Mutations in a helical minibinder modelled against SarZ

The chosen site on SarZ, an HTH-type transcriptional regulator from Bacteroidota, posed a problem of mixed chemistry. Its largely helical surface set aromatic and aliphatic side chains beside arginines, lysines and threonines, so a binder had to cover greasy groups while accommodating charged and polar ones. All structures and binding effects described here were predicted by computation, not measured at the bench.

Target sequence: MIAEQLKLSNQFCFPIYATSRLIIKLYKPYLDDLKLTYTQYLVMLVLWEKDTVSVNTISQKLFLESNTLTPLLKRMETNGLLKRNRSKKDERIVLVQLTKKGHELMIPASSIPKKIMEHLENENISKETLLNVKKILCKWLD

Starting binder sequence: SDEFIEEAKKILEEIKDFIEELEKEDDELSKSVLKSMRIIYSLYEDDLEEYEETGDLVIAFYMRDLKFFFEMFKNYWRAARNQ

This is the structural model for those sequences.
Amino acid sequence: MIAEQLKLSNQFCFPIYATSRLIIKLYKPYLDDLKLTYTQYLVMLVLWEKDTVSVNTISQKLFLESNTLTPLLKRMETNGLLKRNRSKKDERIVLVQLTKKGHELMIPASSIPKKIMEHLENENISKETLLNVKKILCKWLD
Amino acid sequence: SDEFIEEAKKILEEIKDFIEELEKEDDELSKSVLKSMRIIYSLYEDDLEEYEETGDLVIAFYMRDLKFFFEMFKNYWRAARNQ
Repeated sequence: MIAEQLKLSNQFCFPIYATSRLIIKLYKPYLDDLKLTYTQYLVMLVLWEKDTVSVNTISQKLFLESNTLTPLLKRMETNGLLKRNRSKKDERIVLVQLTKKGHELMIPASSIPKKIMEHLENENISKETLLNVKKILCKWLD
Repeated sequence: SDEFIEEAKKILEEIKDFIEELEKEDDELSKSVLKSMRIIYSLYEDDLEEYEETGDLVIAFYMRDLKFFFEMFKNYWRAARNQ
């Protein structure tokens, strides 16, 4: 009746999408303790790696449009996690810099990646298998 | 916005109604779609709650994507049953 390649069970898209959404939901209890949403956590990850970057840099690294990112950054600024300032050299560029509070959140956040990995591992899915899946997905984003 | 939230609540009920329809069936296609639809419902419910708390536009985009998958599964299931 339906061609084999069009059967829903053979599609990649929904399993990848649903799995990504379910994995993101695992973060919620840990991020609630830090008063961060998942998207705010991703912004923090960018800034913890290299503080003081442009909104465009954050936009590119997170695959988010600037108009979606700006209200999120304003809320993080209101919460005291970061500051946004226009570059003195080029006023079209908005620079984002962590506050002391934003820097200090790295310490309680440092355990989160291990805890998520522990949720994902089981008797049939090893840490090595999960890291190989990540490697494949990252190659697709290149 | 209040209009987005009210529409989202309506969509959540539509997803629930479709799940109830699927639960009446025993064939393998219906069981497979039901499994996916229960995931969609749970995610949509959680996303609606988070959007109401945060107003985060990223969550609103997730809800739009979930609605797309809901419609895709519903149309696929109904088409397959009409053959």

The 83-residue binder initially met the target through its second and third helices. From the second, Ser36 and Ile40 lay against target Phe14, Leu43 rested on Arg21, Leu22 and Lys25, and Asp47 formed a salt bridge with Arg21. From the third, Asp65, Leu66 and Phe69 gathered around target Tyr17, while Phe73 and Tyr76 covered Leu8. Each round applied one mutation to the working design, the best-ranked sequence at that point, and compared the two.

Round 1 introduced I39Y in the second helix, and the modelled interaction got weaker. Binder Ile39 had only grazed target Ala18 and Leu22. The tyrosine settled against Leu22, but binder Leu43 lost its own contact there, suggesting that the larger ring displaced a useful neighbor.

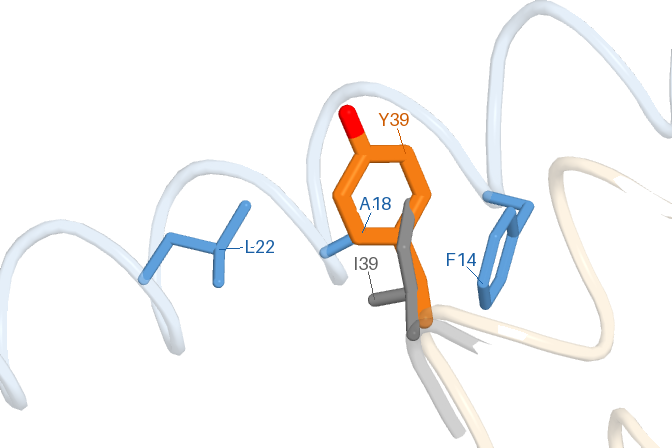
The I39Y mutation beside target Phe14, Ala18 and Leu22, with the old side chain in gray, the new one in orange and target residues in blue. Only one of the repeated predictions is pictured each time, with dashes for its possible hydrogen bonds; only those that persist from model to model count as bonds in the text.

In round 2, L57E in the third helix gave a poorer predicted binder. The leucine had brushed target Thr68 and Pro71, whereas the glutamate found no stable partner. Nearby binder residues gained contacts with target Thr37, Thr39 and Arg75, but these apparently did not offset replacing a hydrophobic group with an unpaired charge.

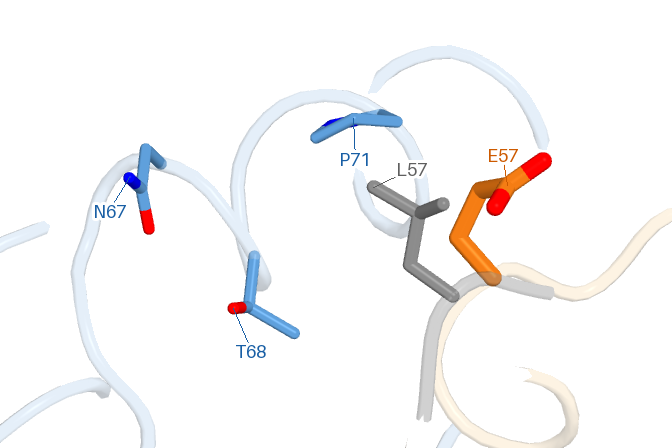
The L57E mutation with target Asn67, Thr68 and Pro71.

Round 3 tested S36N in the second helix, which left the ranking about the same. Asparagine lay against target Phe14 as serine had, so either small polar residue seemed acceptable. The working design kept serine.

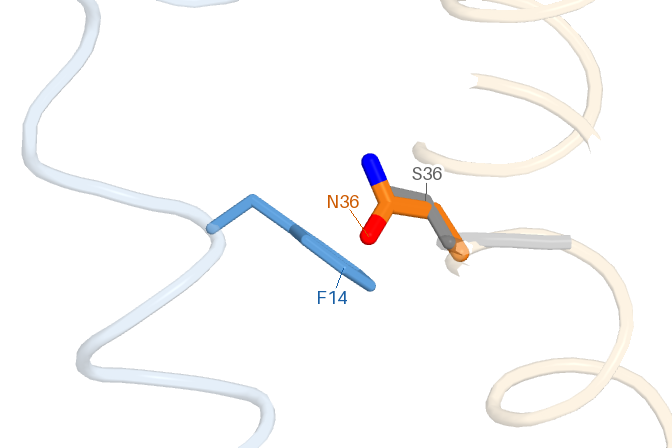
The S36N mutation next to target Phe14.

With L57I in round 4, predicted binding was essentially unchanged. Isoleucine still skimmed target Thr68, and binder Thr54 and Asp56 gained contacts with target Thr37. Together with L57E, this suggested that hydrophobic character mattered more here than exact shape. Leucine stayed.

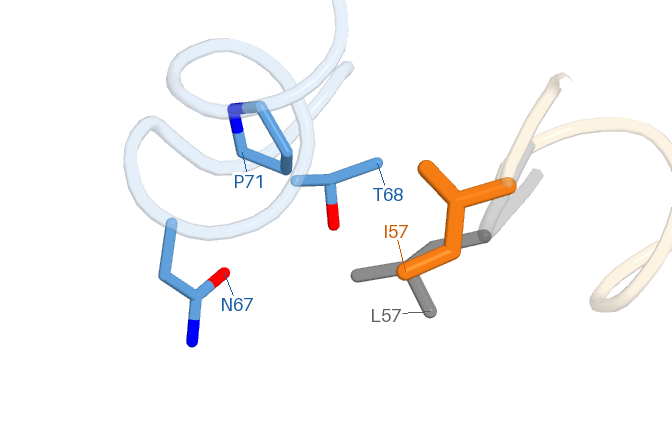
The L57I mutation with target Asn67, Thr68 and Pro71.

Round 5 made L43R in the second helix, and the variant ranked far lower. The model could no longer place the binder with confidence. Leucine had fitted against target Arg21, Leu22 and Lys25, so arginine probably sacrificed nonpolar packing while bringing positive charge between basic residues.

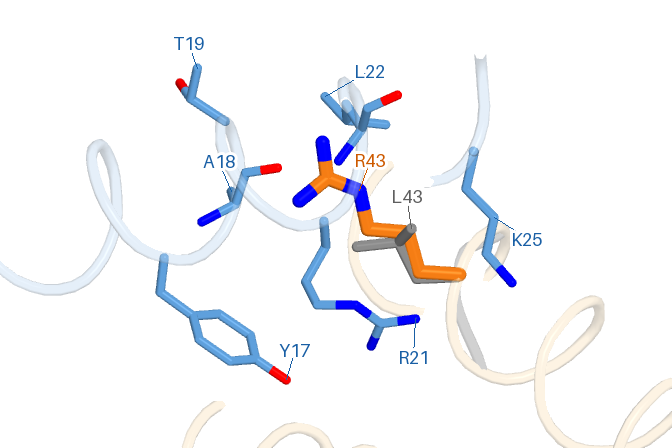
The L43R variant laid onto the earlier design's pose, with target Ala18, Arg21, Leu22 and Lys25.

E50R, in round 6, was predicted to bind worse. The glutamate, in the second helix, had made only marginal contact with target Thr37. Arginine formed a salt bridge with target Asp32 and a hydrogen bond to the backbone of Leu36, but also came close to the like charge of Lys28. Binder Thr54 gained contact with Thr37, while Leu43 slipped off Lys25. Repulsion and lost packing may have outweighed the new bonds.

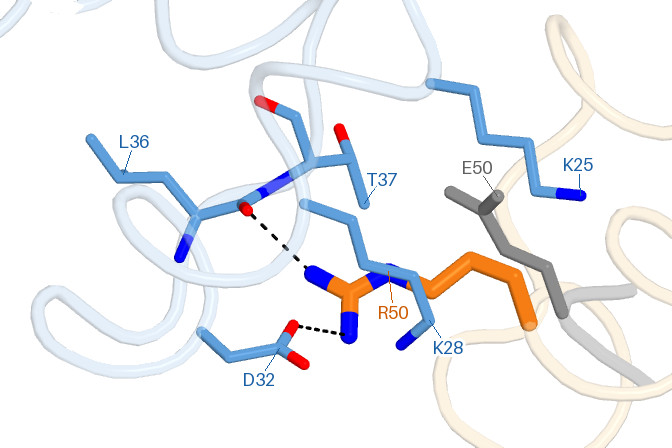
The E50R mutation with target Lys28, Asp32, Leu36 and Thr37.

Round 7 placed D56K in the loop between the second and third helices, and the modelled interaction got much weaker. Aspartate had sat loosely by target Thr37, Thr39, Leu72 and Arg75. With lysine, no reliable arrangement of the complex emerged, possibly because the charge near Arg75 had been reversed.

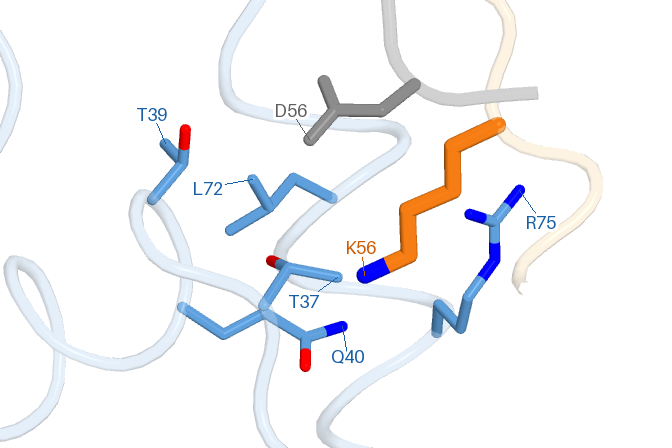
The D56K variant laid onto the earlier design's pose, with target Thr37, Thr39, Leu72 and Arg75.

In round 8, D56M produced a far poorer predicted binder. The binder's placement was again uncertain. Since methionine is neutral, repulsion alone could not account for both substitutions, and loss of the carboxylate was a plausible common cause.

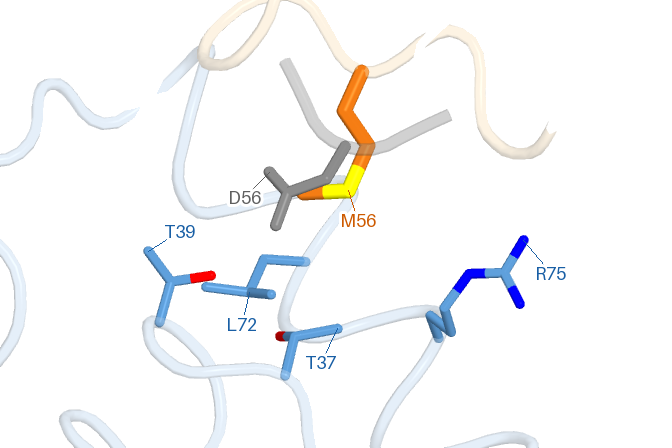
The D56M mutation with target Thr37, Thr39, Leu72 and Arg75.

Round 9 tried D56E, and the modelled interaction got stronger. Where aspartate had hardly engaged the target, glutamate hydrogen-bonded to Thr37 and packed against it. The extra methylene apparently improved the reach while preserving the negative charge that lysine and methionine lacked. Glu56 entered the working design.

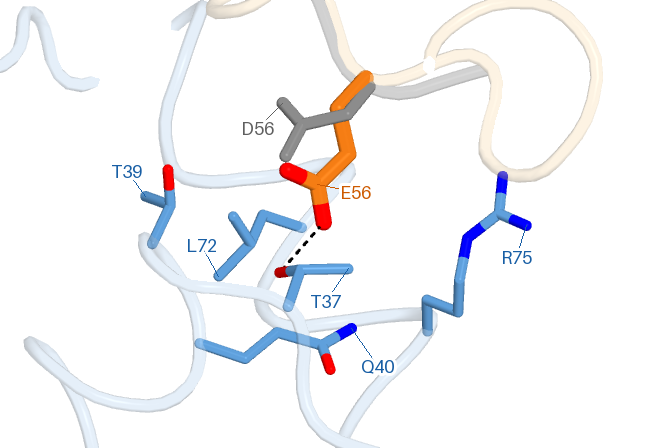
The D56E mutation with target Thr37, Thr39, Leu72 and Arg75.

L43F ranked lower in round 10. Phenylalanine retained the leucine's contacts with target Arg21, Leu22 and Lys25 and added Ala18, so lost contacts did not explain the result. Considering L43R as well, this position seemed to prefer a compact aliphatic side chain.

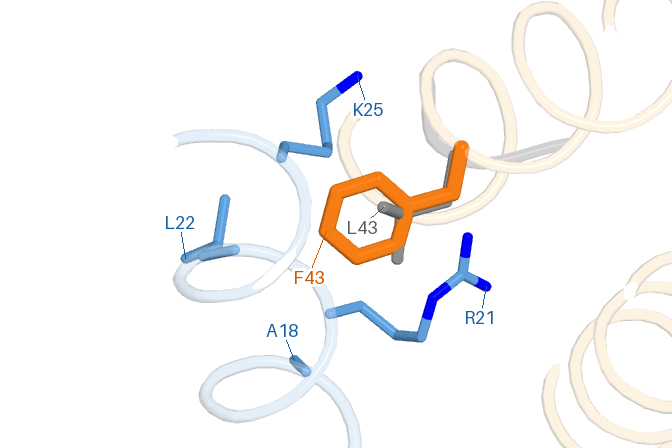
The L43F mutation with target Ala18, Arg21, Leu22 and Lys25.

Round 11 brought D65W into the third helix, and the variant was predicted to bind much worse. Tryptophan lay against target Tyr17, as aspartate had, but binder Val58 lost contact with target Leu64. The bulky ring may have shifted the helix, although the contacts did little to explain so large a drop.

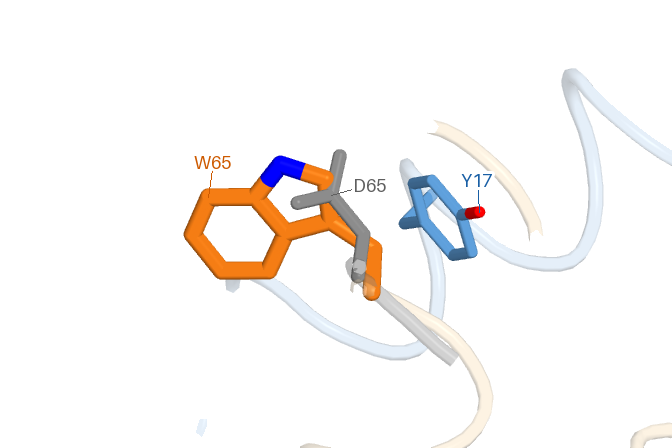
The D65W mutation next to target Tyr17.

In round 12, F69W in the third helix yielded a better predicted binder. Both rings packed against target Cys13, Phe14 and Tyr17, and the broader indole perhaps covered this hydrophobic patch more fully. The gain came even though binder Val58 left target Leu64 and binder Tyr62 lost a backbone hydrogen bond with target Tyr17. Trp69 was carried forward with Glu56.

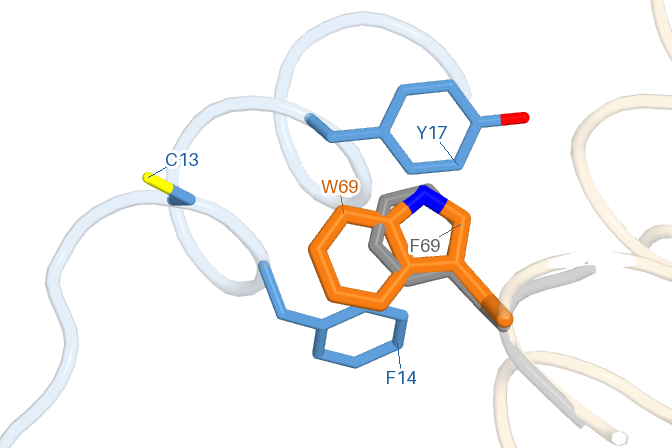
The F69W mutation with target Cys13, Phe14 and Tyr17.

The modelled interaction got weaker with F73K in round 13. Phenylalanine, one helical turn beyond Trp69, had spanned target Leu8 and Phe14, whereas lysine touched only Phe14. A flexible, charged chain was probably an inadequate cover for this nonpolar surface.

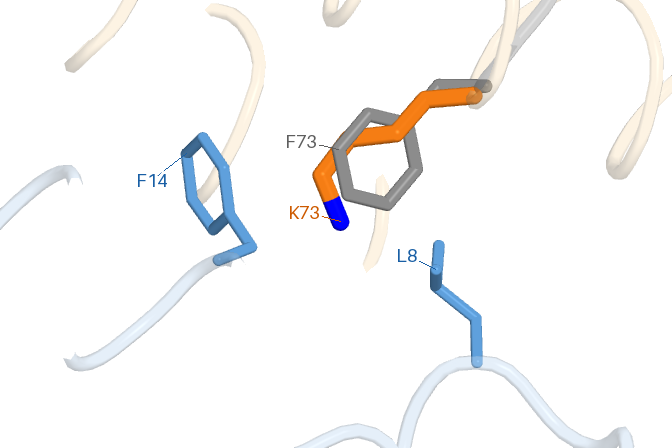
The F73K mutation with target Leu8 and Phe14.

Round 14 introduced Y62W in the third helix, and the variant ranked higher. Tyrosine had rested on target Arg21. Tryptophan kept that contact and extended to Ile24 and Tyr38, suggesting that there was nonpolar surface within reach of a larger ring. Trp62 joined Glu56 and Trp69 in the working design.

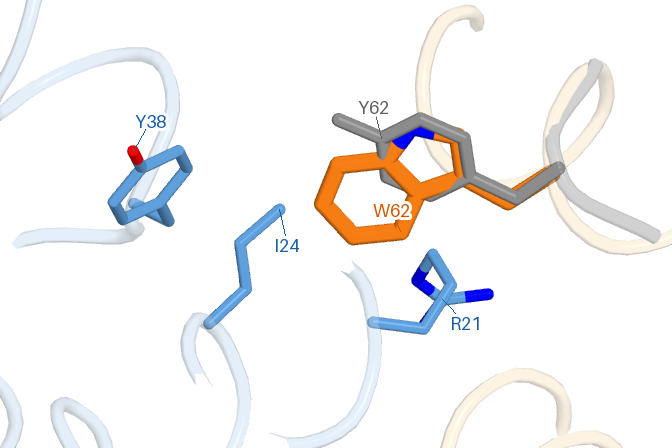
The Y62W mutation with target Arg21, Ile24 and Tyr38.

L66F, tested in round 15, made the modelled interaction far weaker. Leucine had packed against target Tyr17, but the phenylalanine variant had no dependable docked position. Lying on the same helical face as binder Trp62 and Trp69, this site may have lacked room for another ring.

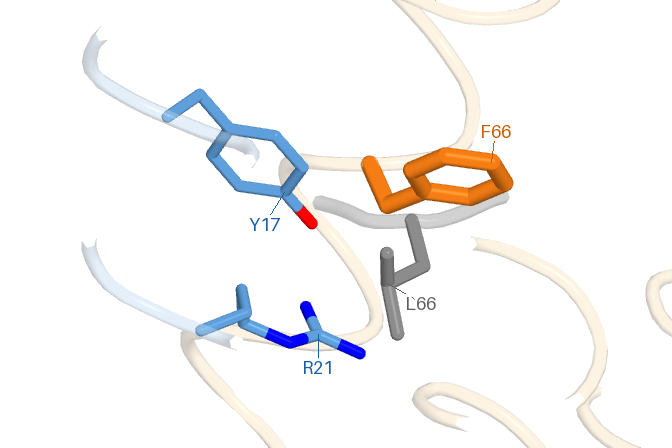
The L66F mutation with target Tyr17 and Arg21.

Round 16 repeated S36N on the updated working design, and predicted binding again held about level. Both residues contacted target Phe14, so the tolerance seen earlier persisted. Serine was retained.

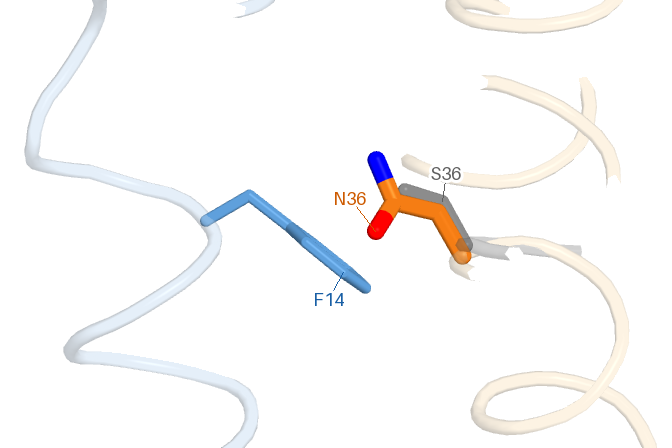
The S36N mutation in the updated design, next to target Phe14.

In round 17, F61N in the third helix made little difference to the ranking. Phenylalanine had packed on target Thr68, which asparagine scarcely reached, while binder Ile39 gained contact with target Leu22. Either the ring contributed little or the new contact compensated. The mutation was not adopted.

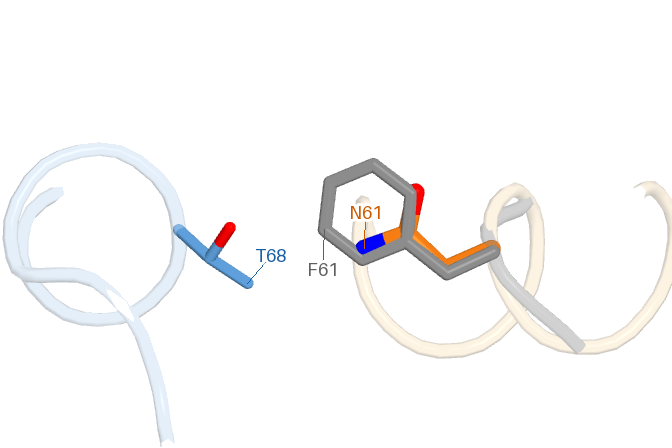
The F61N mutation next to target Thr68.

Round 18 made M37L in the second helix, giving a much poorer predicted binder. Methionine had no consistent contact with the target, yet with leucine the model found no convincing placement. The contacts offered no explanation, though disturbed packing within the binder was one possibility.

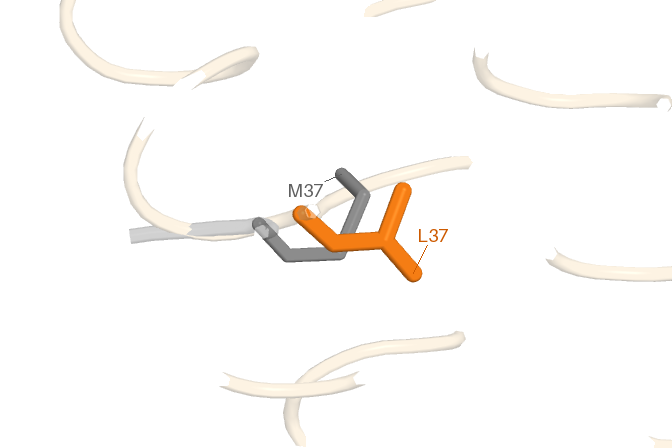
The M37L mutation, with no target residue close enough to be drawn.

D47H, in round 19, was predicted to bind far worse. The aspartate's salt bridge with target Arg21 gave way to a glancing histidine contact, and binder Ser42 lost its hydrogen bond to target Lys25. Binder Trp62 gained a backbone hydrogen bond with target Tyr17, which apparently could not replace the charge pair.

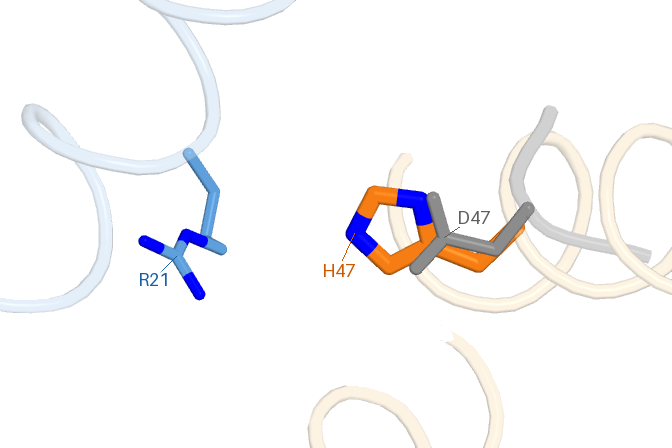
The D47H mutation next to target Arg21.

The best design overall was the one reached in round 14, carrying D56E, Y62W and F69W. It ranked far higher than the starting binder, and its interface was predicted with confidence.

Final binder sequence: SDEFIEEAKKILEEIKDFIEELEKEDDELSKSVLKSMRIIYSLYEDDLEEYEETGELVIAFWMRDLKFWFEMFKNYWRAARNQ

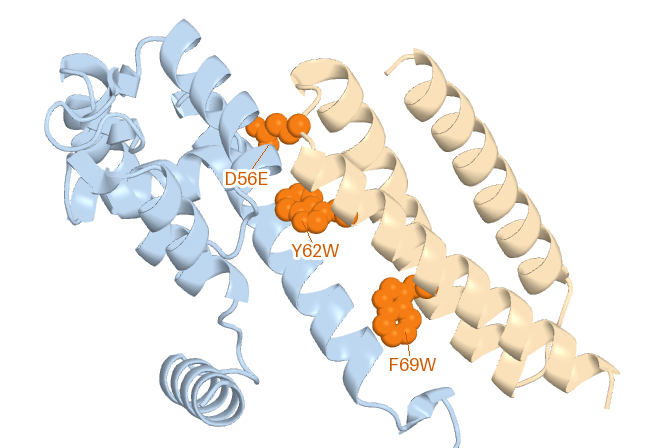
The whole final complex, with the target in pale blue, the binder in pale orange and the side chains that differ from the start as orange spheres.

Taken together, the predictions favored hydrophobic coverage sized to each part of the site. Tryptophan suited binder position 69, over target Cys13, Phe14 and Tyr17, and position 62, over Arg21, Ile24 and Tyr38. Phenylalanine at 73 covered target Leu8 and Phe14, while leucine was preferred at 43, against Arg21 and Leu22, and at 66, against Tyr17. The favored polar anchors were acidic: binder Asp47 paired with target Arg21, and Glu56 reached Thr37. Binder Asp46 and Ser42 also engaged target Lys25 in the final model, although neither was varied.

The predictions tolerated asparagine at binder positions 36 and 61 and isoleucine at 57. They disfavored larger aromatic replacements at 39, 43, 65 and 66, positive charge at 43, 50, 56 and 73, negative charge at 57, and loss of the acid at 47 or 56. They also favored keeping Met37, despite its lack of steady target contact.